Engineer: Which surface of the target does the binder cover?

Analyst: A patch of strands and loops, with hydrophobic, acidic and basic side chains, on a lipoyl-binding domain-containing protein from Paucilactobacillus. Both the structures and the binding verdicts come from modelling the interface, so all are predictions rather than measurements.

Engineer: The target sequence is MNEQQLKQLITDLAALDFVHAKIKLDDFELELERPDTTSQFTQQKQTRGDVIVVKSPMIGIFHVNEAPLQVGQRVETGMTVGQIESMKLFNEVTSPASGIVERVLCEDGQTVEYDQPLIEIREGA

The starting antibody Fv is VH: QVQLLESGAELARPGASVKLSCKASGYTFTKSWMQWVRQRPGQGLEWIGAIFPGSGSTRYSQKFKGKATLTADTSSSTASMQLSSLASEDSAVYYCARRYRAIFYWGQGTSVTVSS VL: DIQMTQSPSSLSASLGGKVTITCKANQDIMEFVAWYQHKPGKGPRLLIYYADDLGSGISSRFSGSGSGRDYSFSISNLEPEDAATYYCLQLWSIDATFGGGTKLEIK

Modelled complex:
Amino acid sequence: MNEQQLKQLITDLAALDFVHAKIKLDDFELELERPDTTSQFTQQKQTRGDVIVVKSPMIGIFHVNEAPLQVGQRVETGMTVGQIESMKLFNEVTSPASGIVERVLCEDGQTVEYDQPLIEIREGA
Amino acid sequence: QVQLLESGAELARPGASVKLSCKASGYTFTKSWMQWVRQRPGQGLEWIGAIFPGSGSTRYSQKFKGKATLTADTSSSTASMQLSSLASEDSAVYYCARRYRAIFYWGQGTSVTVSS
Amino acid sequence: DIQMTQSPSSLSASLGGKVTITCKANQDIMEFVAWYQHKPGKGPRLLIYYADDLGSGISSRFSGSGSGRDYSFSISNLEPEDAATYYCLQLWSIDATFGGGTKLEIK
């Protein structure tokens, strides 16, 4: 086993949710242990949050906010992400989650269909 | 209330360029598409293009690509259209208009006369 | 591109009469249609928007209707001031499209 193989093995093992692991290969032995902190720090795991796709609730014309959302911007649950002009109304679209804008999929004035993706949010942070 | 104040009448020779301006007030300039429309004598209204001042995004009618160039200055709330390589068929009244809620809010129009 | 076919291109009518002008789009435009009155030396004046809503301060002598691709505009009880050119305008796309216009003369 060379150094690169060992690094990869440790990386792969660190991605697993174990408290104790012991590995024995020929004349090589590796034992890993971490604190059992299943409460908050199992999840501090920096596991990437889910990607939430905010979709248009209707066919219409998409309108951006006064300060248009940008990739990397933080949004909070309930924050307006844009409006859909449909049936003589401007219909607010709000974020269903808090997180970081990962992609912006629509421009101002663009026509959108029912369920068309508008933005993607990486949940969490 | 929305107000669009267009620049004054222009006289030009064939081959010249002119720059028309449209100063906006009474709404958030950066959140509405500004339209440009012309009417030649005896002809209907023709859509030229539009600019979204908040991003600088532009759209042009195919007929006017290379003829018209749209810009916007957000510090003065002024949209501008440059018309290049003027010919007699470019003699017309030119309007700016703000688009909101499926309505155009029009300026008073600017007359451009191209004479040889 | 969205195209608007407006008919008729011109018409003549008597005071107190009624006229109807039509526009047909080449695709569904979701009632994003406005109707404008245009007189020389003035900017176009909004009469109808969203296919059937009256503009602010506009007489109920003006009316609009339609859905999908087919839209109509009417003026009842014609007055001398109604002599003008009338345009439909689609606003479903940012690339807006005018109808060819209808010149109305009052005789």
């Amino acid at each position: 086993m060379n150094e690169q193989q060992l690094k990869q093995l440790i990386t792969d093992l660190a991605a697993l949710d174990f408290v104790h692991a012991k590995i024995k290969l020929d004349d090589f032995e590796l034992e890993l242990e971490r604190p059992d902190t299943t409460s908050q720090f199992t999840q501090q795991k920096q596991t990437r949050g889910d990607v939430i796709v905010v979709k248009s609730p209707m066919i219409g014309i998409f309108h951006v906010n006064e300060a248009p959302l940008q990739v990397g911007q933080r949004v909070e649950t309930g924050m307006t992400v844009g409006q859909i002009e449909s049936m003589k109304l401007f219909n607010e679209v709000t974020s269903p989650a808090s997180g970081i804008v990962e992609r912006v999929l629509c421009e101002d004035g663009q026509t959108v269909e029912y369920d068309q993706p508008l933005i993607e949010i990486r949940e969490g942070a | 209330q929305v107000q669009l104040l267009e620049s004054g009448a222009e006289l030009a020779r064939p081959g010249a360029s002119v720059k028309l301006s449209c100063k906006a007030s009474g709404y958030t300039f950066t959140k509405s598409w500004m339209q440009w429309v012309r009417q030649r004598p005896g002809q209907g209204l023709e859509w030229i293009g539009a600019i979204f001042p908040g991003s600088g995004s532009t759209r042009y009618s195919q007929k006017f690509k290379g003829k018209a160039t749209l810009t916007a200055d957000t510090s003065s709330s002024t949209a501008s259209m440059q018309l290049s390589s003027l010919a007699s068929e470019d003699s017309a009244v030119y309007y700016c208009a703000r688009r909101y809620r499926a309505i155009f809010y029009w300026g008073q129009g600017t007359s451009v006369t191209v004479s040889s | 591109d969205i195209q608007m076919t407006q008919s008729p291109s011109s018409l003549s009518a008597s005071l107190g009469g009624k006229v109807t002008i039509t526009c047909k789009a080449n695709q569904d435009i979701m009632e994003f249609v406005a109707w404008y009155q245009h007189k020389p030396g003035k900017g176009p004046r909004l009469l109808i928007y969203y296919a059937d809503d009256l503009g602010s301060g506009i007489s109920s002598r003006f009316s609009g209707s339609g859905s999908g691709r087919d839209y109509s505009f009417s003026i009842s009880n014609l007055e001398p001031e109604d002599a003008a050119t009338y345009y439909c305008l689609q606003l479903w796309s940012i690339d807006a499209t005018f109808g060819g216009g209808t010149k109305l003369e009052i005789k």

I call its heavy chain HC and its light chain LC, numbered sequentially along each. Where do they sit?

Analyst: Residues without a chain label are the target's. HC K31, W33 and F52 meet V64, E66 and D108, while HC R101 reaches K88 and F90. LC M30, F32, W92 and I94 cover I59 to I61, G109 and T111, and LC CDR2 engages E85 and K88.

Engineer: What happens with HC K31L, F52I and R99N?

Analyst: The variant ranks lower. HC L31 keeps E66 and adds P68, but HC I52 loses the phenylalanine's packing on V64 and only grazes D108. HC N99 gives up a faint touch on I61. HC W33 also loses its hydrogen bond to D108, so a loosened grip there may be the cost.

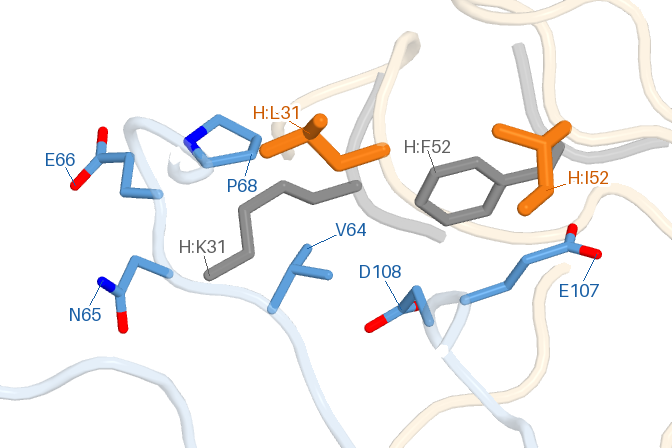
HC K31L and F52I near V64, E66, P68 and D108, with the old binder overlaid on the new pose, old side chains gray, new ones orange and target residues blue. In every panel, a dashed line is a polar contact in that particular model; the text goes by what most predictions agree on, which may be fewer bonds.

Engineer: And HC T28D with LC Y50L and I94V?

Analyst: Predicted affinity falls sharply, and no reliable pose emerges. HC T28 has no stable contact, and LC I94 rests on G109. LC Y50 hydrogen-bonds to E85 and packs against E85 and K88. Leucine cannot make that bond, a plausible but unisolated cause.

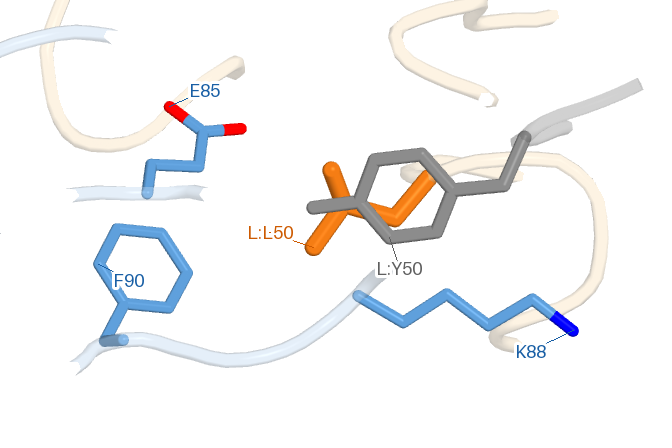
LC Y50L beside E85, K88 and F90.

Engineer: How about HC Y100T and R101N with LC D53Y?

Analyst: This is expected to be a much weaker binder, with no trustworthy placement. HC Y100 makes no lasting contact, but HC R101 lies on F90 and bonds to the K88 backbone, and LC D53 forms a salt bridge with K88. Shortening one and neutralizing the other could undermine that site.

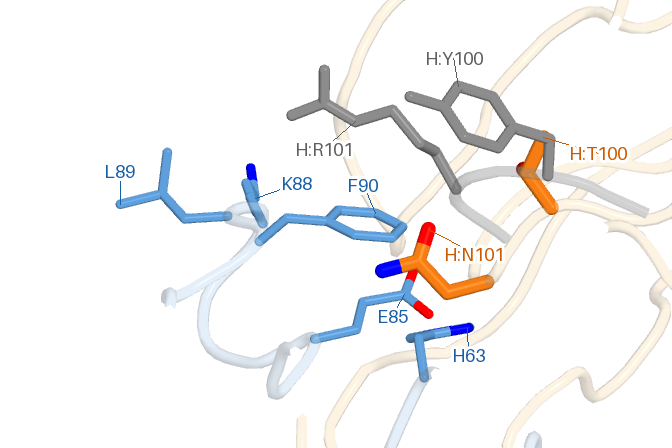
HC R101N and Y100T overlaid on the parent pose near E85, K88 and F90.

Engineer: What do HC F52W, LC Y50F and LC I94V do?

Analyst: Together they are predicted to be very damaging, leaving the pose uncertain. Tryptophan adds bulk against V64 and D108, valine trims the side chain on G109, and LC F50 lacks the hydroxyl that bonds to E85. Their effects cannot be separated.

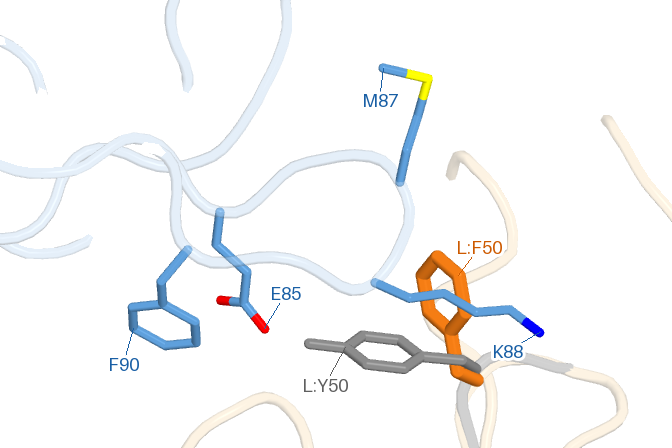
LC Y50F overlaid on the parent pose near E85 and K88.

Engineer: What about LC E31I alone?

Analyst: It ranks higher and becomes the parent sequence. The glutamate has no steady partner, whereas isoleucine packs on K88. Lysine has a long hydrocarbon stem, which probably suits a nonpolar neighbor while LC D52 and D53 pair with its charge.

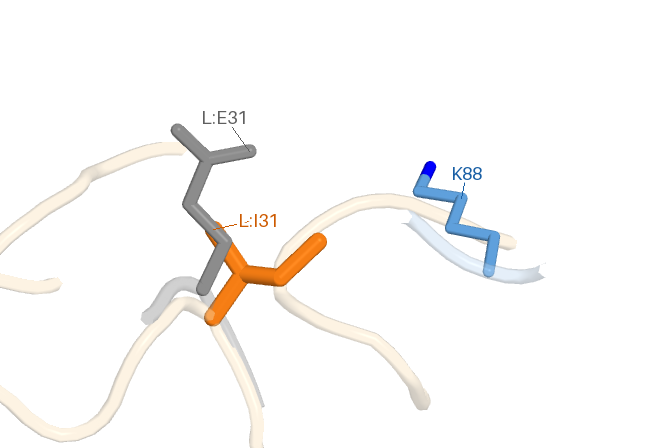
LC E31I beside K88.

Engineer: And HC A102R with LC I31W and Y50W?

Analyst: The variant ranks far lower and has no dependable pose. HC A102 just brushes E85, LC I31 packs on K88, and LC Y50 contacts both. Three larger side chains may crowd this spot, and the tyrosine hydroxyl is gone again.

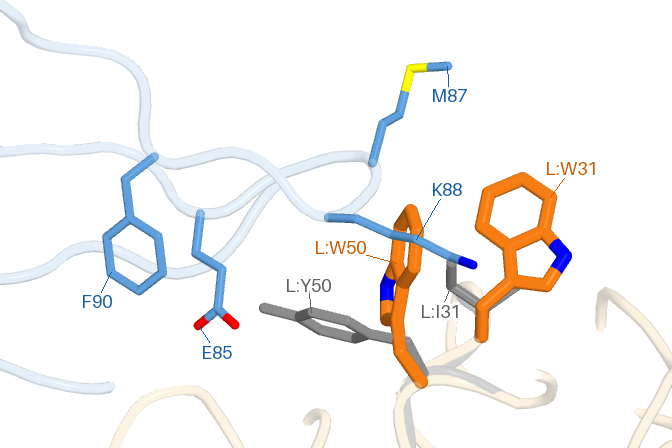
LC Y50W and I31W overlaid on the parent pose near E85 and K88.

Engineer: How do HC F52Y and R101Y fare with LC F32E?

Analyst: Predicted affinity drops steeply, without a convincing pose. The substitutions alter packing on V64 and D108 by HC F52, on F90 by HC R101, and on I61 and E85 by LC F32. Glutamate there would face a hydrophobic residue and a like charge, which may contribute.

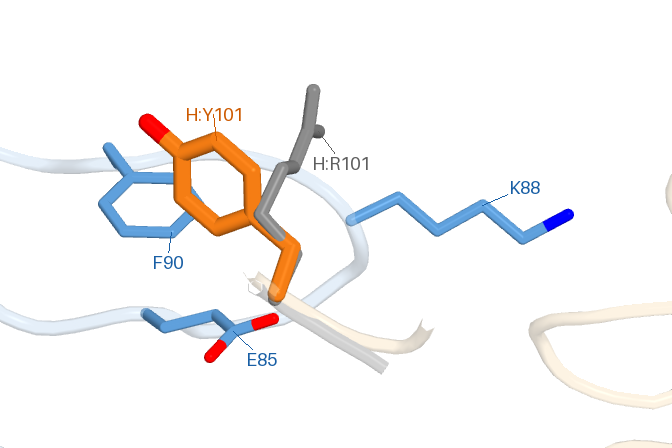
HC R101Y overlaid on the parent pose near E85, K88 and F90.

Engineer: What does HC W33K do?

Analyst: It is expected to be a weaker binder. Lysine trades tryptophan's hydrogen bond to D108 for a salt bridge and packing, and LC I94 gains E107 and Q110. Those contacts do not explain the decline. Perhaps the rigid indole fits better than a flexible charged chain that must shed water.

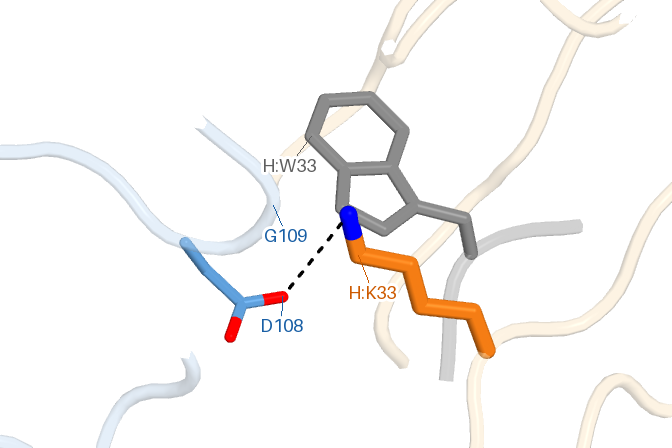
HC W33K beside D108 and G109.

Engineer: And HC F52L?

Analyst: It is predicted to be tolerated, ranking about level, and the parent sequence stays. Leucine loses V64 and scarcely reaches D108, while HC K31 gains a hydrogen bond to the E66 backbone, possibly compensating. The ring therefore seems dispensable, so its loss alone may not explain the earlier HC F52I variant.

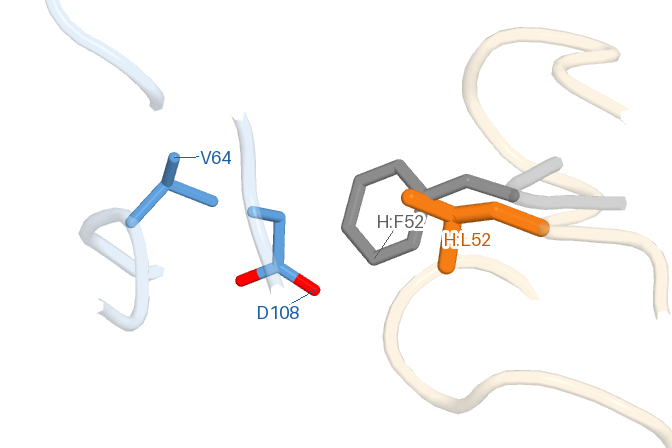
HC F52L near V64 and D108.

Engineer: What about HC F52Y and R101F with LC F32L?

Analyst: The combination ranks much lower, and its placement is unresolved. It adds a hydroxyl near V64 and D108, removes the ring on I61 and E85, and replaces the arginine on F90. An aromatic partner for F90 does not appear sufficient in this company.

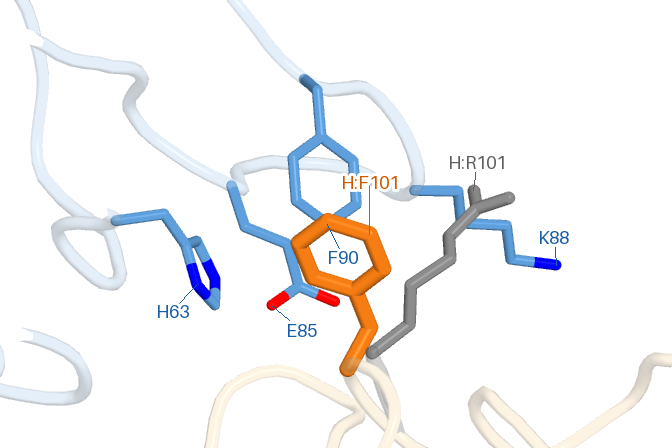
HC R101F overlaid on the parent pose near E85, K88 and F90.

Engineer: How about HC T28S, G54F and Y100H?

Analyst: Predicted affinity rises, and all three are carried forward. HC S28 hydrogen-bonds to E66, which threonine only skims in the parent. HC F54 packs on P68, where glycine offers no side chain, and aromatic rings often pair well with proline. HC position 100 still has no steady contact. HC K31 also gains P68 and a bond to the E66 backbone, so better coverage of this loop is the likely shared benefit.

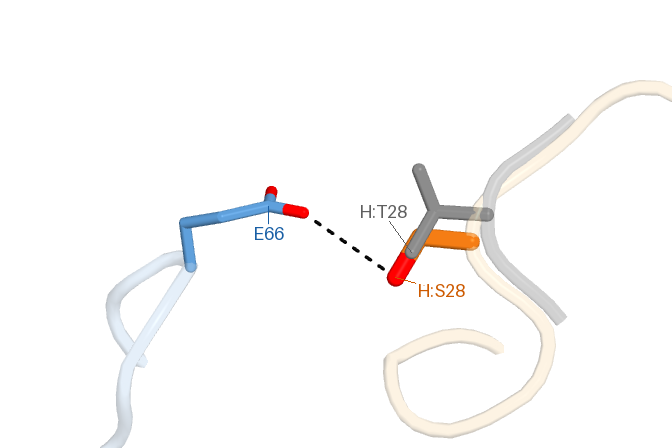
HC T28S beside E66.

Engineer: And HC K31V, R99K and I103A?

Analyst: They are predicted to be advantageous, giving a new parent sequence. HC V31 gives up lysine's bond to the E66 backbone but packs on V64, E66 and P68. HC K99 loses a marginal touch on I61, and HC position 103 has no stable contact before or after. Compact nonpolar packing may help, though valine is not tested alone, and leucine here belongs to a lower-ranked variant.

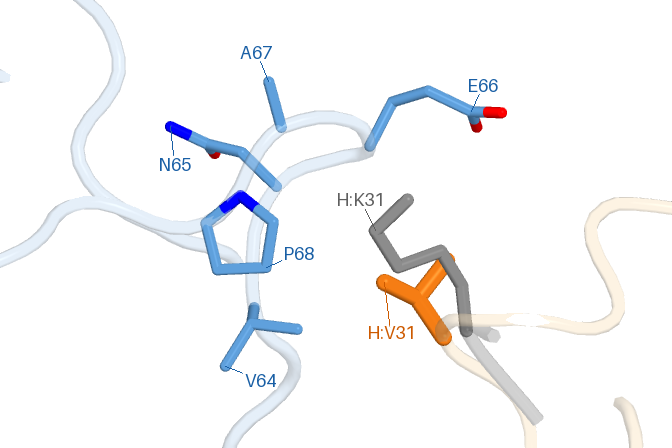
HC K31V near V64, E66 and P68.

Engineer: What happens with HC R101E?

Analyst: A far weaker binder is expected, with no credible pose. Arginine packs on F90, and glutamate is shorter and oppositely charged. This single substitution shows that the position is sensitive. Since the asparagine, tyrosine and phenylalanine variants also rank far lower, albeit with other changes, arginine's reach and positive charge may both matter.

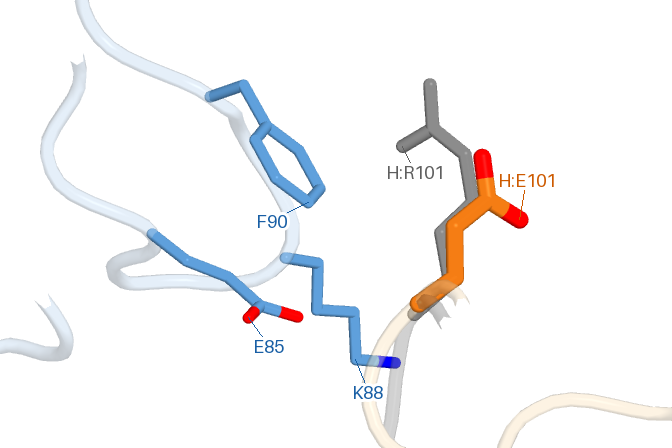
HC R101E overlaid on the parent pose near E85, K88 and F90.

Engineer: And LC L91S?

Analyst: Predicted affinity is essentially unchanged, and the parent sequence keeps leucine. Both side chains only brush I61, suggesting little direct contribution.

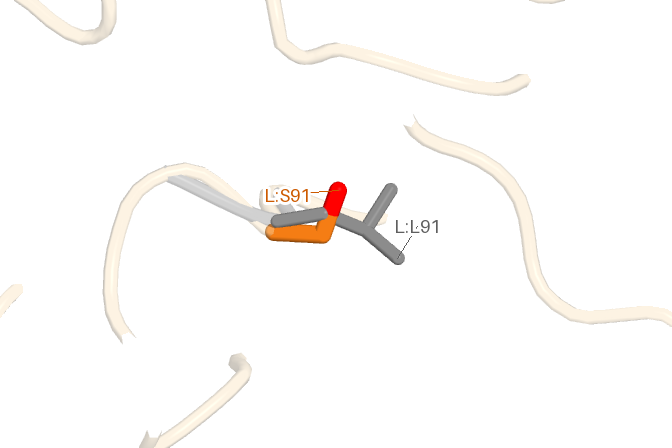
LC L91S, with no target residue close enough to draw.

Engineer: What about HC R101Y with LC Y50F and L91P?

Analyst: That variant ranks far lower, with no reliable pose. It removes both the arginine on F90 and the hydroxyl bonded to E85. Proline could also distort LC CDR3 beside I61, but the blame cannot be divided.

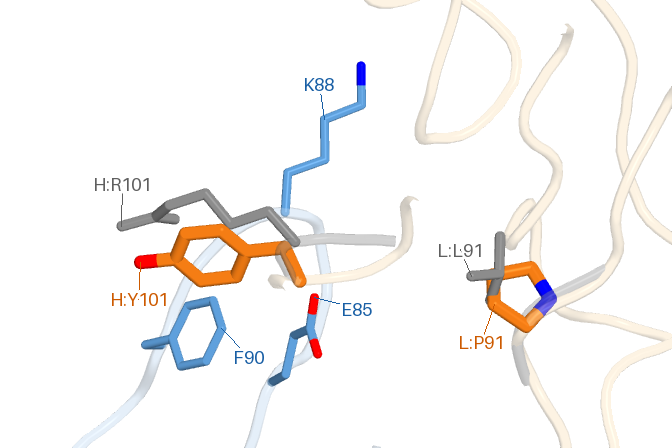
HC R101Y and LC L91P overlaid on the parent pose near E85, K88 and F90.

Engineer: Which design ranks highest overall?

Analyst: The one carrying LC E31I and HC T28S, K31V, G54F, R99K, Y100H and I103A. It ranks far above the start, with a confidently predicted interface.

Its sequence is VH: QVQLLESGAELARPGASVKLSCKASGYSFTVSWMQWVRQRPGQGLEWIGAIFPFSGSTRYSQKFKGKATLTADTSSSTASMQLSSLASEDSAVYYCARKHRAAFYWGQGTSVTVSS VL: DIQMTQSPSSLSASLGGKVTITCKANQDIMIFVAWYQHKPGKGPRLLIYYADDLGSGISSRFSGSGSGRDYSFSISNLEPEDAATYYCLQLWSIDATFGGGTKLEIK

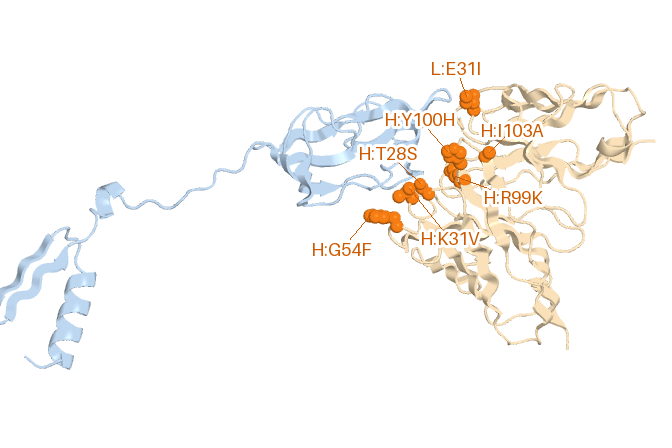
The final complex, with the target pale blue, the binder pale orange and side chains that differ from the start as orange spheres.

Engineer: So what does this target want from a binder?

Analyst: The predictions favor arginine at HC 101 against F90, tryptophan at HC 33 bonding to D108, and a nonpolar side chain at LC 31 on K88. The best design also keeps LC D52 and D53 paired with K88, LC Y50 bonded to E85, and hydrophobic LC M30, F32, W92 and I94 over I59 to I61, G109 and T111, though none is tested alone.

Along the loop from V64 to Q70, they favor a small hydrogen-bond donor at HC 28, a compact hydrophobe at HC 31 and an aromatic ring at HC 54, each supported only in combination. HC 52 accepts leucine and LC 91 serine. They argue against glutamate at HC 101 and lysine at HC 33, and every variant that replaces HC R101 or LC Y50 ranks far lower.